A minibinder against a Streptomyces zincin-like fold domain

The surface this binder covers combines an exposed strand edge with a neighbouring helix and nearby loops. It belongs to a glycoside hydrolase family 20 zincin-like fold domain-containing protein from Streptomyces. All structures and outcomes described here are computed predictions rather than laboratory measurements.

The target sequence is: MPAPTDWTPGPGHYRHTRATRLVADGPEERRVAGTLADDLRAAGHGTVPAVRGGARTGDIVIDVRPDRASLNTEGYELRSGARLSVTAATDTGTFCGTRTVLQLLGRP

The 92-residue binder starts as: QLIRIVAREDDGIVIVTITEYDEDEEDEDEEDPLMIARARGRRDPATKRLTIDMEIRRGGRVMRRIIDQPLRDDQFTLPAVAALLALFFLAQ

Structure prediction before any mutation:
């Protein structure tokens, strides 16, 4: 196996905790957040609630921004800092980004 | 840290461009990135393997990595393969 077996998120101090929530305001974001929550539970991370409103430290934010230039249908941006945000021009793009988030977080 | 991932499929090959930027308020999407990677992933259903040909450019330097690894049945989709390519980039 040439792939690394121990990987952590990059710099920016994002830390997944038991207090982590999925922040998703619109219906598209909430559908993607629901799927991510199910996958996080299946991966052993317990219940990660989906909420609306302002994000706080440790949250994972799912955000569909249709005006995001240069992103294609599957394209997404990951921003890592106090929070981890998945931004895309479409719900498909945010879903694609959540697949990468699952890989980054792995199993506990 | 800001990572932009753009993925597409062309003739059965998953192509992912990964761009890393230094600032977390990188609203202009084309300032000098810290790193650009282009990865091509070939899925082989018969052998259940993924072959990744990744080129990474940082500061004028170019590095190329070839990775071959097993691929589970649920990892054959475009989003799953793109996530694996992104993970490999982030591990560099």
């Amino acid at each position: 196996m040439p792939a690394p077996t121990d990987w952590t998120p990059g710099p920016g101090h994002y830390r997944h905790t038991r207090a982590t929530r999925l922040v998703a305001d619109g219906p598209e974001e909430r559908r993607v957040a629901g799927t991510l929550a199910d996958d996080l539970r299946a991966a052993g991370h317990g219940t990660v609630p989906a909420v609306r409103g302002g994000a706080r430290t440790g949250d994972i934010v799912i955000d569909v921004r249709p005006d995001r230039a240069s992103l294609n249908t599957e394209g997404y941006e990951l921003r890592s800092g106090a929070r981890l945000s998945v931004t895309a021009a479409t719900d498909t793009g945010t879903f694609c980004g959540t697949r990468t988030v699952l890989q980054l977080l792995g199993r506990p | 840290q800001l990572i932009r991932i753009v993925a597409r499929e062309d003739d059965g090959i998953v192509i992912v461009t990964i761009t890393e930027y230094d600032e977390d308020e990188e609203d202009e999407d084309e300032e000098d990135p810290l790193m650009i990677a282009r990865a091509r992933g070939r899925r082989d259903p018969a052998t259940k393997r993924l072959t990744i040909d990744m080129e990474i450019r940082r500061g004028g330097r170019v590095m190329r990595r070839i990775i071959d690894q097993p691929l589970r049945d649920d990892q054959f989709t475009l989003p799953a393969v793109a996530a694996l390519l992104a993970l490999f980039f982030l591990a560099q």

The binder's first strand pairs with the backbone of target Tyr76, Leu78 and Ser80, while its helix rests against target Phe95, Cys96, Arg99 and Thr100. Mutations are always in the binder. Each mutant is made from, and compared with, the best design so far, called the parent sequence.

The first mutant has methionine in place of both Leu2 and Ile3, and glycine in place of Ala7. It ranks about the same. Met2 keeps contact with target Arg79 but not Glu77. As the binder shifts, Met3 and Gly7 find new backbone partners in target Ser80 and Tyr76, which may offset the bonds they give up.

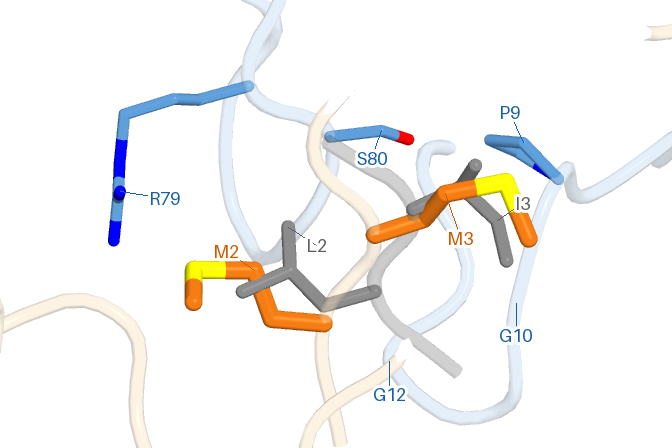
Methionine in place of Leu2 and Ile3, with the old binder overlaid on the new pose, old side chains gray, new ones orange, and target residues including Arg79 and Ser80 blue. In every panel, a dashed line is a polar contact in that particular model; the description keeps to bonds found in a majority of the models.

With leucine in place of Ile3 and alanine in place of Arg4, predicted binding is weaker. Arg4 lies against target Leu71 and forms a salt bridge with target Glu77, and alanine has neither the reach nor the charge to replace it. The strand pairing also slips by one residue, though either mutation could be responsible.

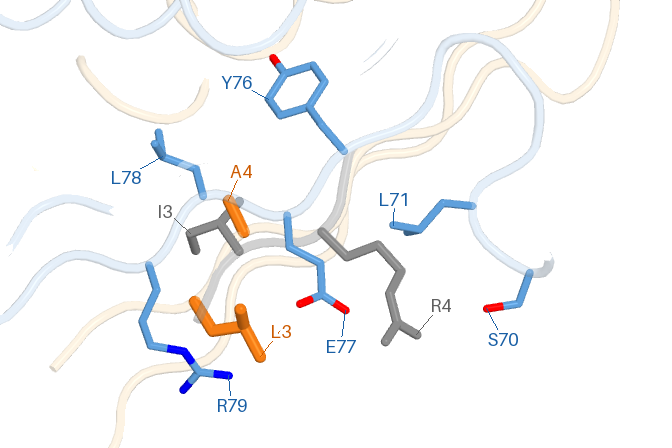
Leucine in place of Ile3 and alanine in place of Arg4, with target Leu71, Glu77 and Arg79.

Methionine in place of Leu2, tyrosine in place of Pro79 and isoleucine in place of Leu87 make a poorer predicted binder. Pro79 nestles against target Phe95, Cys96 and Arg99, whereas Tyr79 finds no lasting partner and the binder sits differently. The larger ring may not fit, but positions 2 and 87 lose contact too.

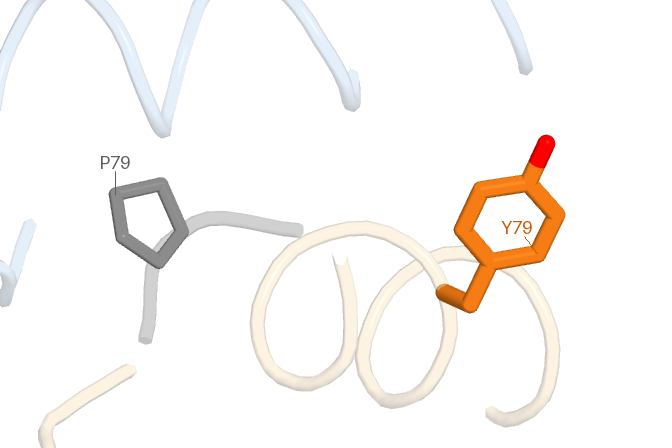
Tyrosine in place of Pro79, with the old binder overlaid on the new pose.

Threonine in place of Leu78 and methionine in place of Phe88 leave the ranking essentially unchanged. The shorter Thr78 no longer reaches target Glu74, suggesting that this contact is dispensable. Neither residue at position 88 engages the target consistently.

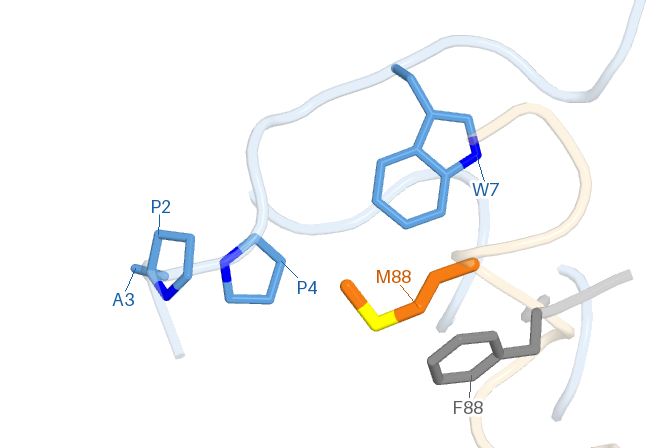
Methionine in place of Phe88, with target Pro2, Pro4 and Trp7.

Serine in place of Ala7 makes little difference to predicted binding. The hydrogen bond to target Asn72 comes from the binder's backbone, so it survives the addition of a side-chain hydroxyl.

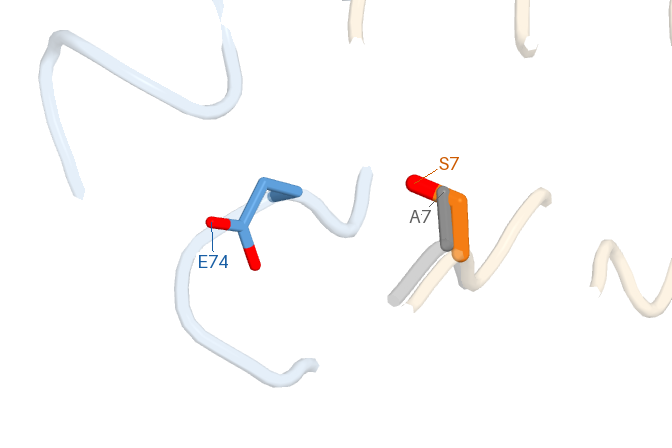
Serine in place of Ala7, with target Glu74.

The mutant with glutamine in place of Phe88 ranks level with the parent sequence. Neither the aromatic ring nor the amide holds on to the target. The binder shifts, and Ile3 takes over from Gln1 in pairing with target Ser80.

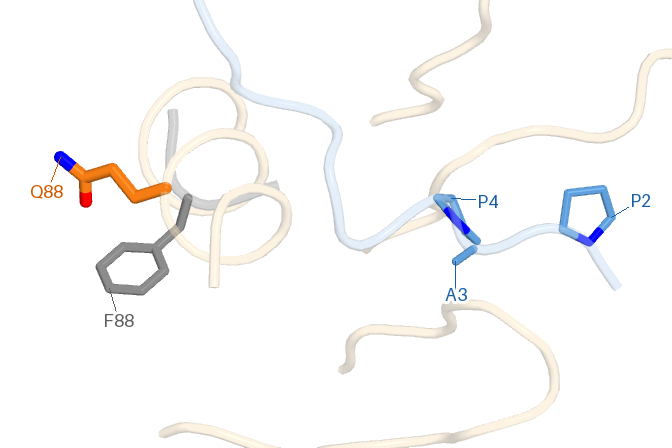
Glutamine in place of Phe88, with target Pro2, Ala3 and Pro4.

With alanine in place of Val6 and tryptophan in place of Phe88, predicted binding stays much the same. Ala6 only grazes target Asn72, against which valine rests, and Trp88 gains no stable contact. New packing by Ile3 and Leu87 may balance the losses.

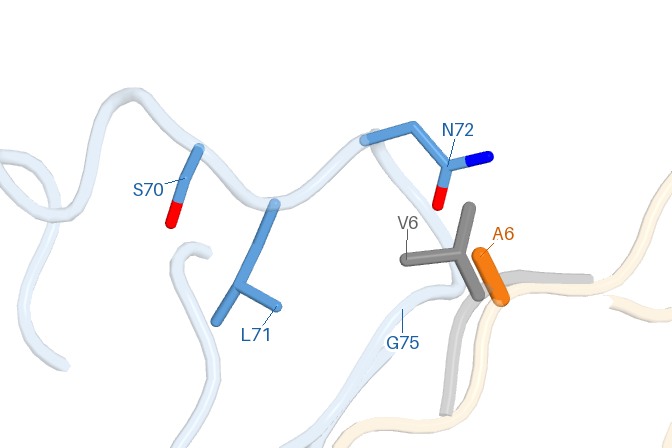
Alanine in place of Val6, with target Asn72 and Gly75.

Methionine in place of Gln69 has no clear effect on the ranking. This position on the binder's fifth strand makes no sustained contact with the target, whether polar or hydrophobic.

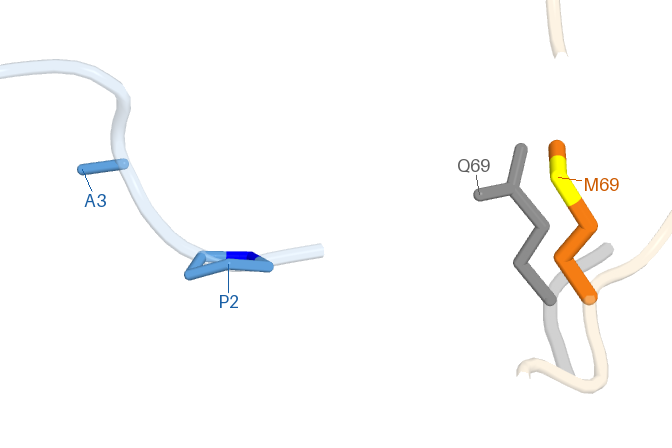
Methionine in place of Gln69, with target Pro2 and Ala3.

Glutamate in place of Asp24, threonine in place of Asp68 and tyrosine in place of Phe88 give a comparable predicted binder. The first two lie outside the interface, and Tyr88 merely brushes target Pro2. The starting design remains the parent sequence.

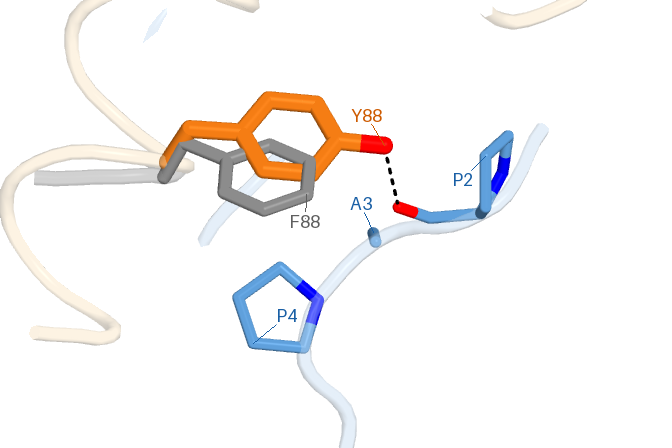
Tyrosine in place of Phe88, with target Pro2, Ala3 and Pro4.

Methionine in place of Ala91 is predicted to boost binding. At the end of the binder's helix, alanine touches target Pro4, whereas methionine lies against target Trp7. Its flexible, sulfur-containing side chain probably suits the broad indole ring. This mutant becomes the parent sequence.

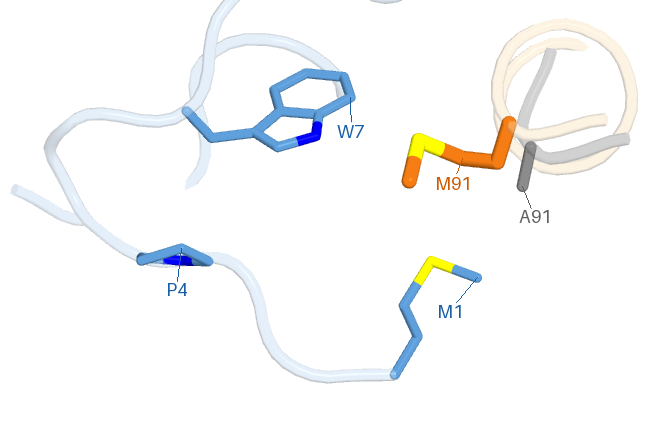
Methionine in place of Ala91, with target Pro4 and Trp7.

A mutant carrying leucine in place of Ile3 and glutamate in place of Phe88 ranks worse. The binder adopts a different pose, with position 3 pairing to target Ser80 instead of target Leu78, and Glu88 just reaching target Met1. The altered pairing may be costly, but the two mutations' effects cannot be separated.

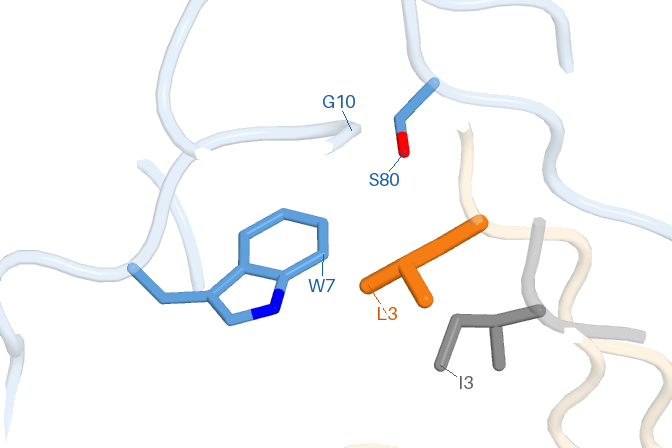
Leucine in place of Ile3, with target Trp7 and Ser80 and the old binder overlaid on the new pose.

With isoleucine in place of Leu84 and valine in place of Ala86, predicted binding is far stronger. Position 84 remains at the fringe of target Gln103. Val86, however, settles against target Thr100, which alanine scarcely reaches, and Arg4 gains a hydrogen bond to target Ser70. Valine plausibly fills a small gap between the helices, although neither mutation is tested alone. Both join Met91 in the parent sequence.

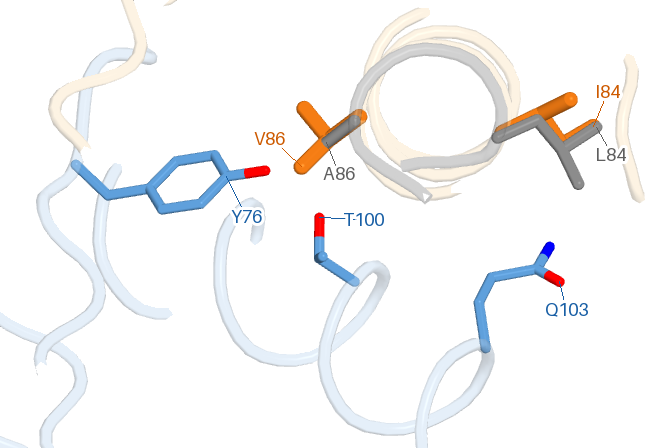
Isoleucine in place of Leu84 and valine in place of Ala86, with target Tyr76, Thr100 and Gln103.

Glutamate in place of Gln1, arginine in place of Glu30 and phenylalanine in place of Gln92 are predicted to diminish binding. In the parent sequence, Gln1 touches and hydrogen-bonds to target Trp7. Glu1 retains only the backbone bond to target Ser80, which may contribute to the decline. Phe92 loses a marginal contact with target Asp6, and position 30 stays outside the interface.

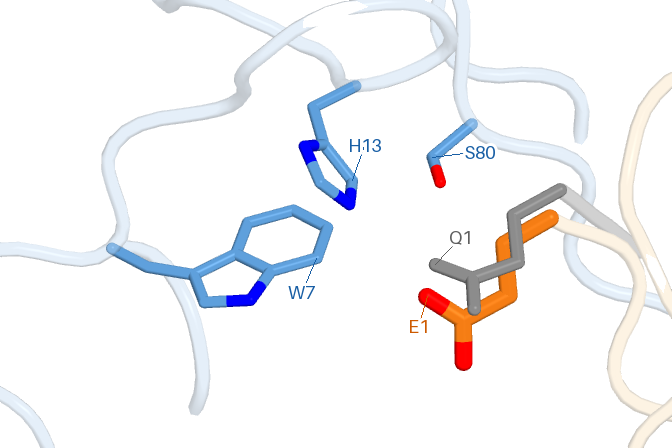
Glutamate in place of Gln1, with target Trp7, His13 and Ser80.

Lysine in place of Glu25 ranks about the same. Reversing the charge removes a salt bridge to target Arg79, but an ion pair from a loop may be worth little when water competes for both partners.

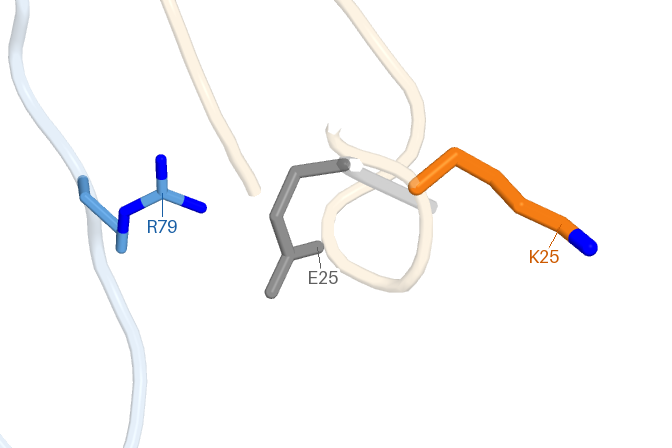
Lysine in place of Glu25, with target Arg79.

Tyrosine in place of Gln1, methionine in place of Ile5 and threonine in place of Ala83 produce a far poorer predicted binder. Tyr1 leaves target Trp7 for Gly10 and Pro11, while Met5 preserves the contacts with target Tyr76. Thr83 loses target Thr100, and Arg4 loses target Ser70. A branched residue at position 83 may crowd the helices and cause the accompanying shift, but any of the three could contribute.

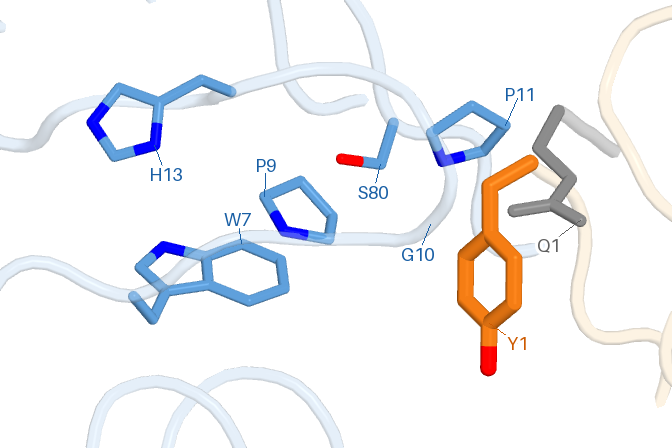
Tyrosine in place of Gln1, with target Trp7, Gly10, Pro11 and Ser80.

The mutant with leucine in place of Ile3, proline in place of Ala7 and alanine in place of Leu90 ranks better. Pro7 keeps the backbone bond to target Asn72 and adds contact with target Glu74, while Ile5 gains packing against target Leu78. Leu3 holds its strand pairing but leaves target Trp7, and Ala90 only skims target Trp7 and Leu104. The gains along the strand seem to outweigh these losses, and all three mutations enter the parent sequence.

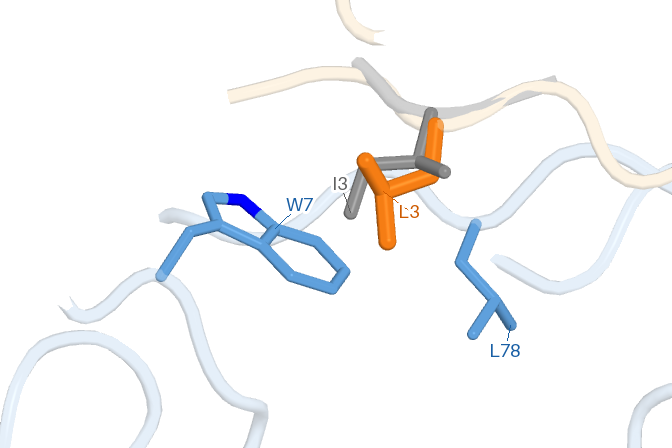
Leucine in place of Ile3, with target Trp7 and Leu78.

With threonine in place of Ile5 and arginine in place of Val86, predicted binding is far weaker. The smaller, more polar Thr5 keeps target Tyr76 but loses target Leu78. Arg86 still touches target Thr100, yet may force a long, charged group into a tight space. Either change could account for the drop.

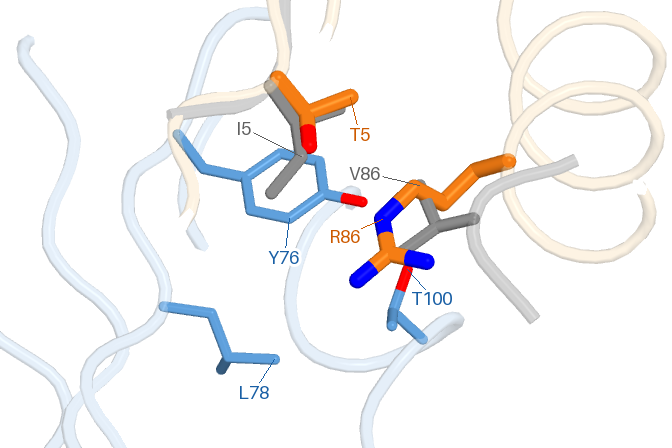
Threonine in place of Ile5 and arginine in place of Val86, with target Tyr76, Leu78 and Thr100.

The best design carries Leu3, Pro7, Ile84, Val86, Ala90 and Met91. It ranks far better than the start, and its interface is modelled with confidence.

Its sequence is: QLLRIVPREDDGIVIVTITEYDEDEEDEDEEDPLMIARARGRRDPATKRLTIDMEIRRGGRVMRRIIDQPLRDDQFTLPAVAAILVLFFAMQ

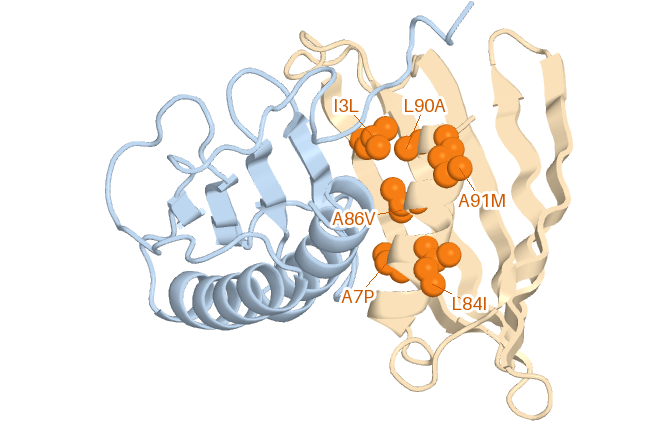
The final complex, with the target pale blue, the binder pale orange and side chains that differ from the start as orange spheres.

The predictions favor a binder whose first strand pairs through positions 1, 3 and 5 with target Ser80, Leu78 and Tyr76. Along it, they favor glutamine at 1, arginine at 4 to reach target Glu77 and Ser70, a branched hydrophobic residue at 5 and, in the combination tested, proline at 7. Against the target helix, they favor the compact side chains of Pro79, Ala83 and Val86. Methionine at 91 helps when introduced, although its contact with target Trp7 is not evident in the final interface.

Binder position 88 accepts varied uncharged residues, and leucine at 3 appears in both better and worse mutants. The changes to avoid, all inferred from combined mutations, are removing Arg4, disturbing the packing of Ile5, adding bulk at 79 or 83, and placing a charge at 1, 86 or 88.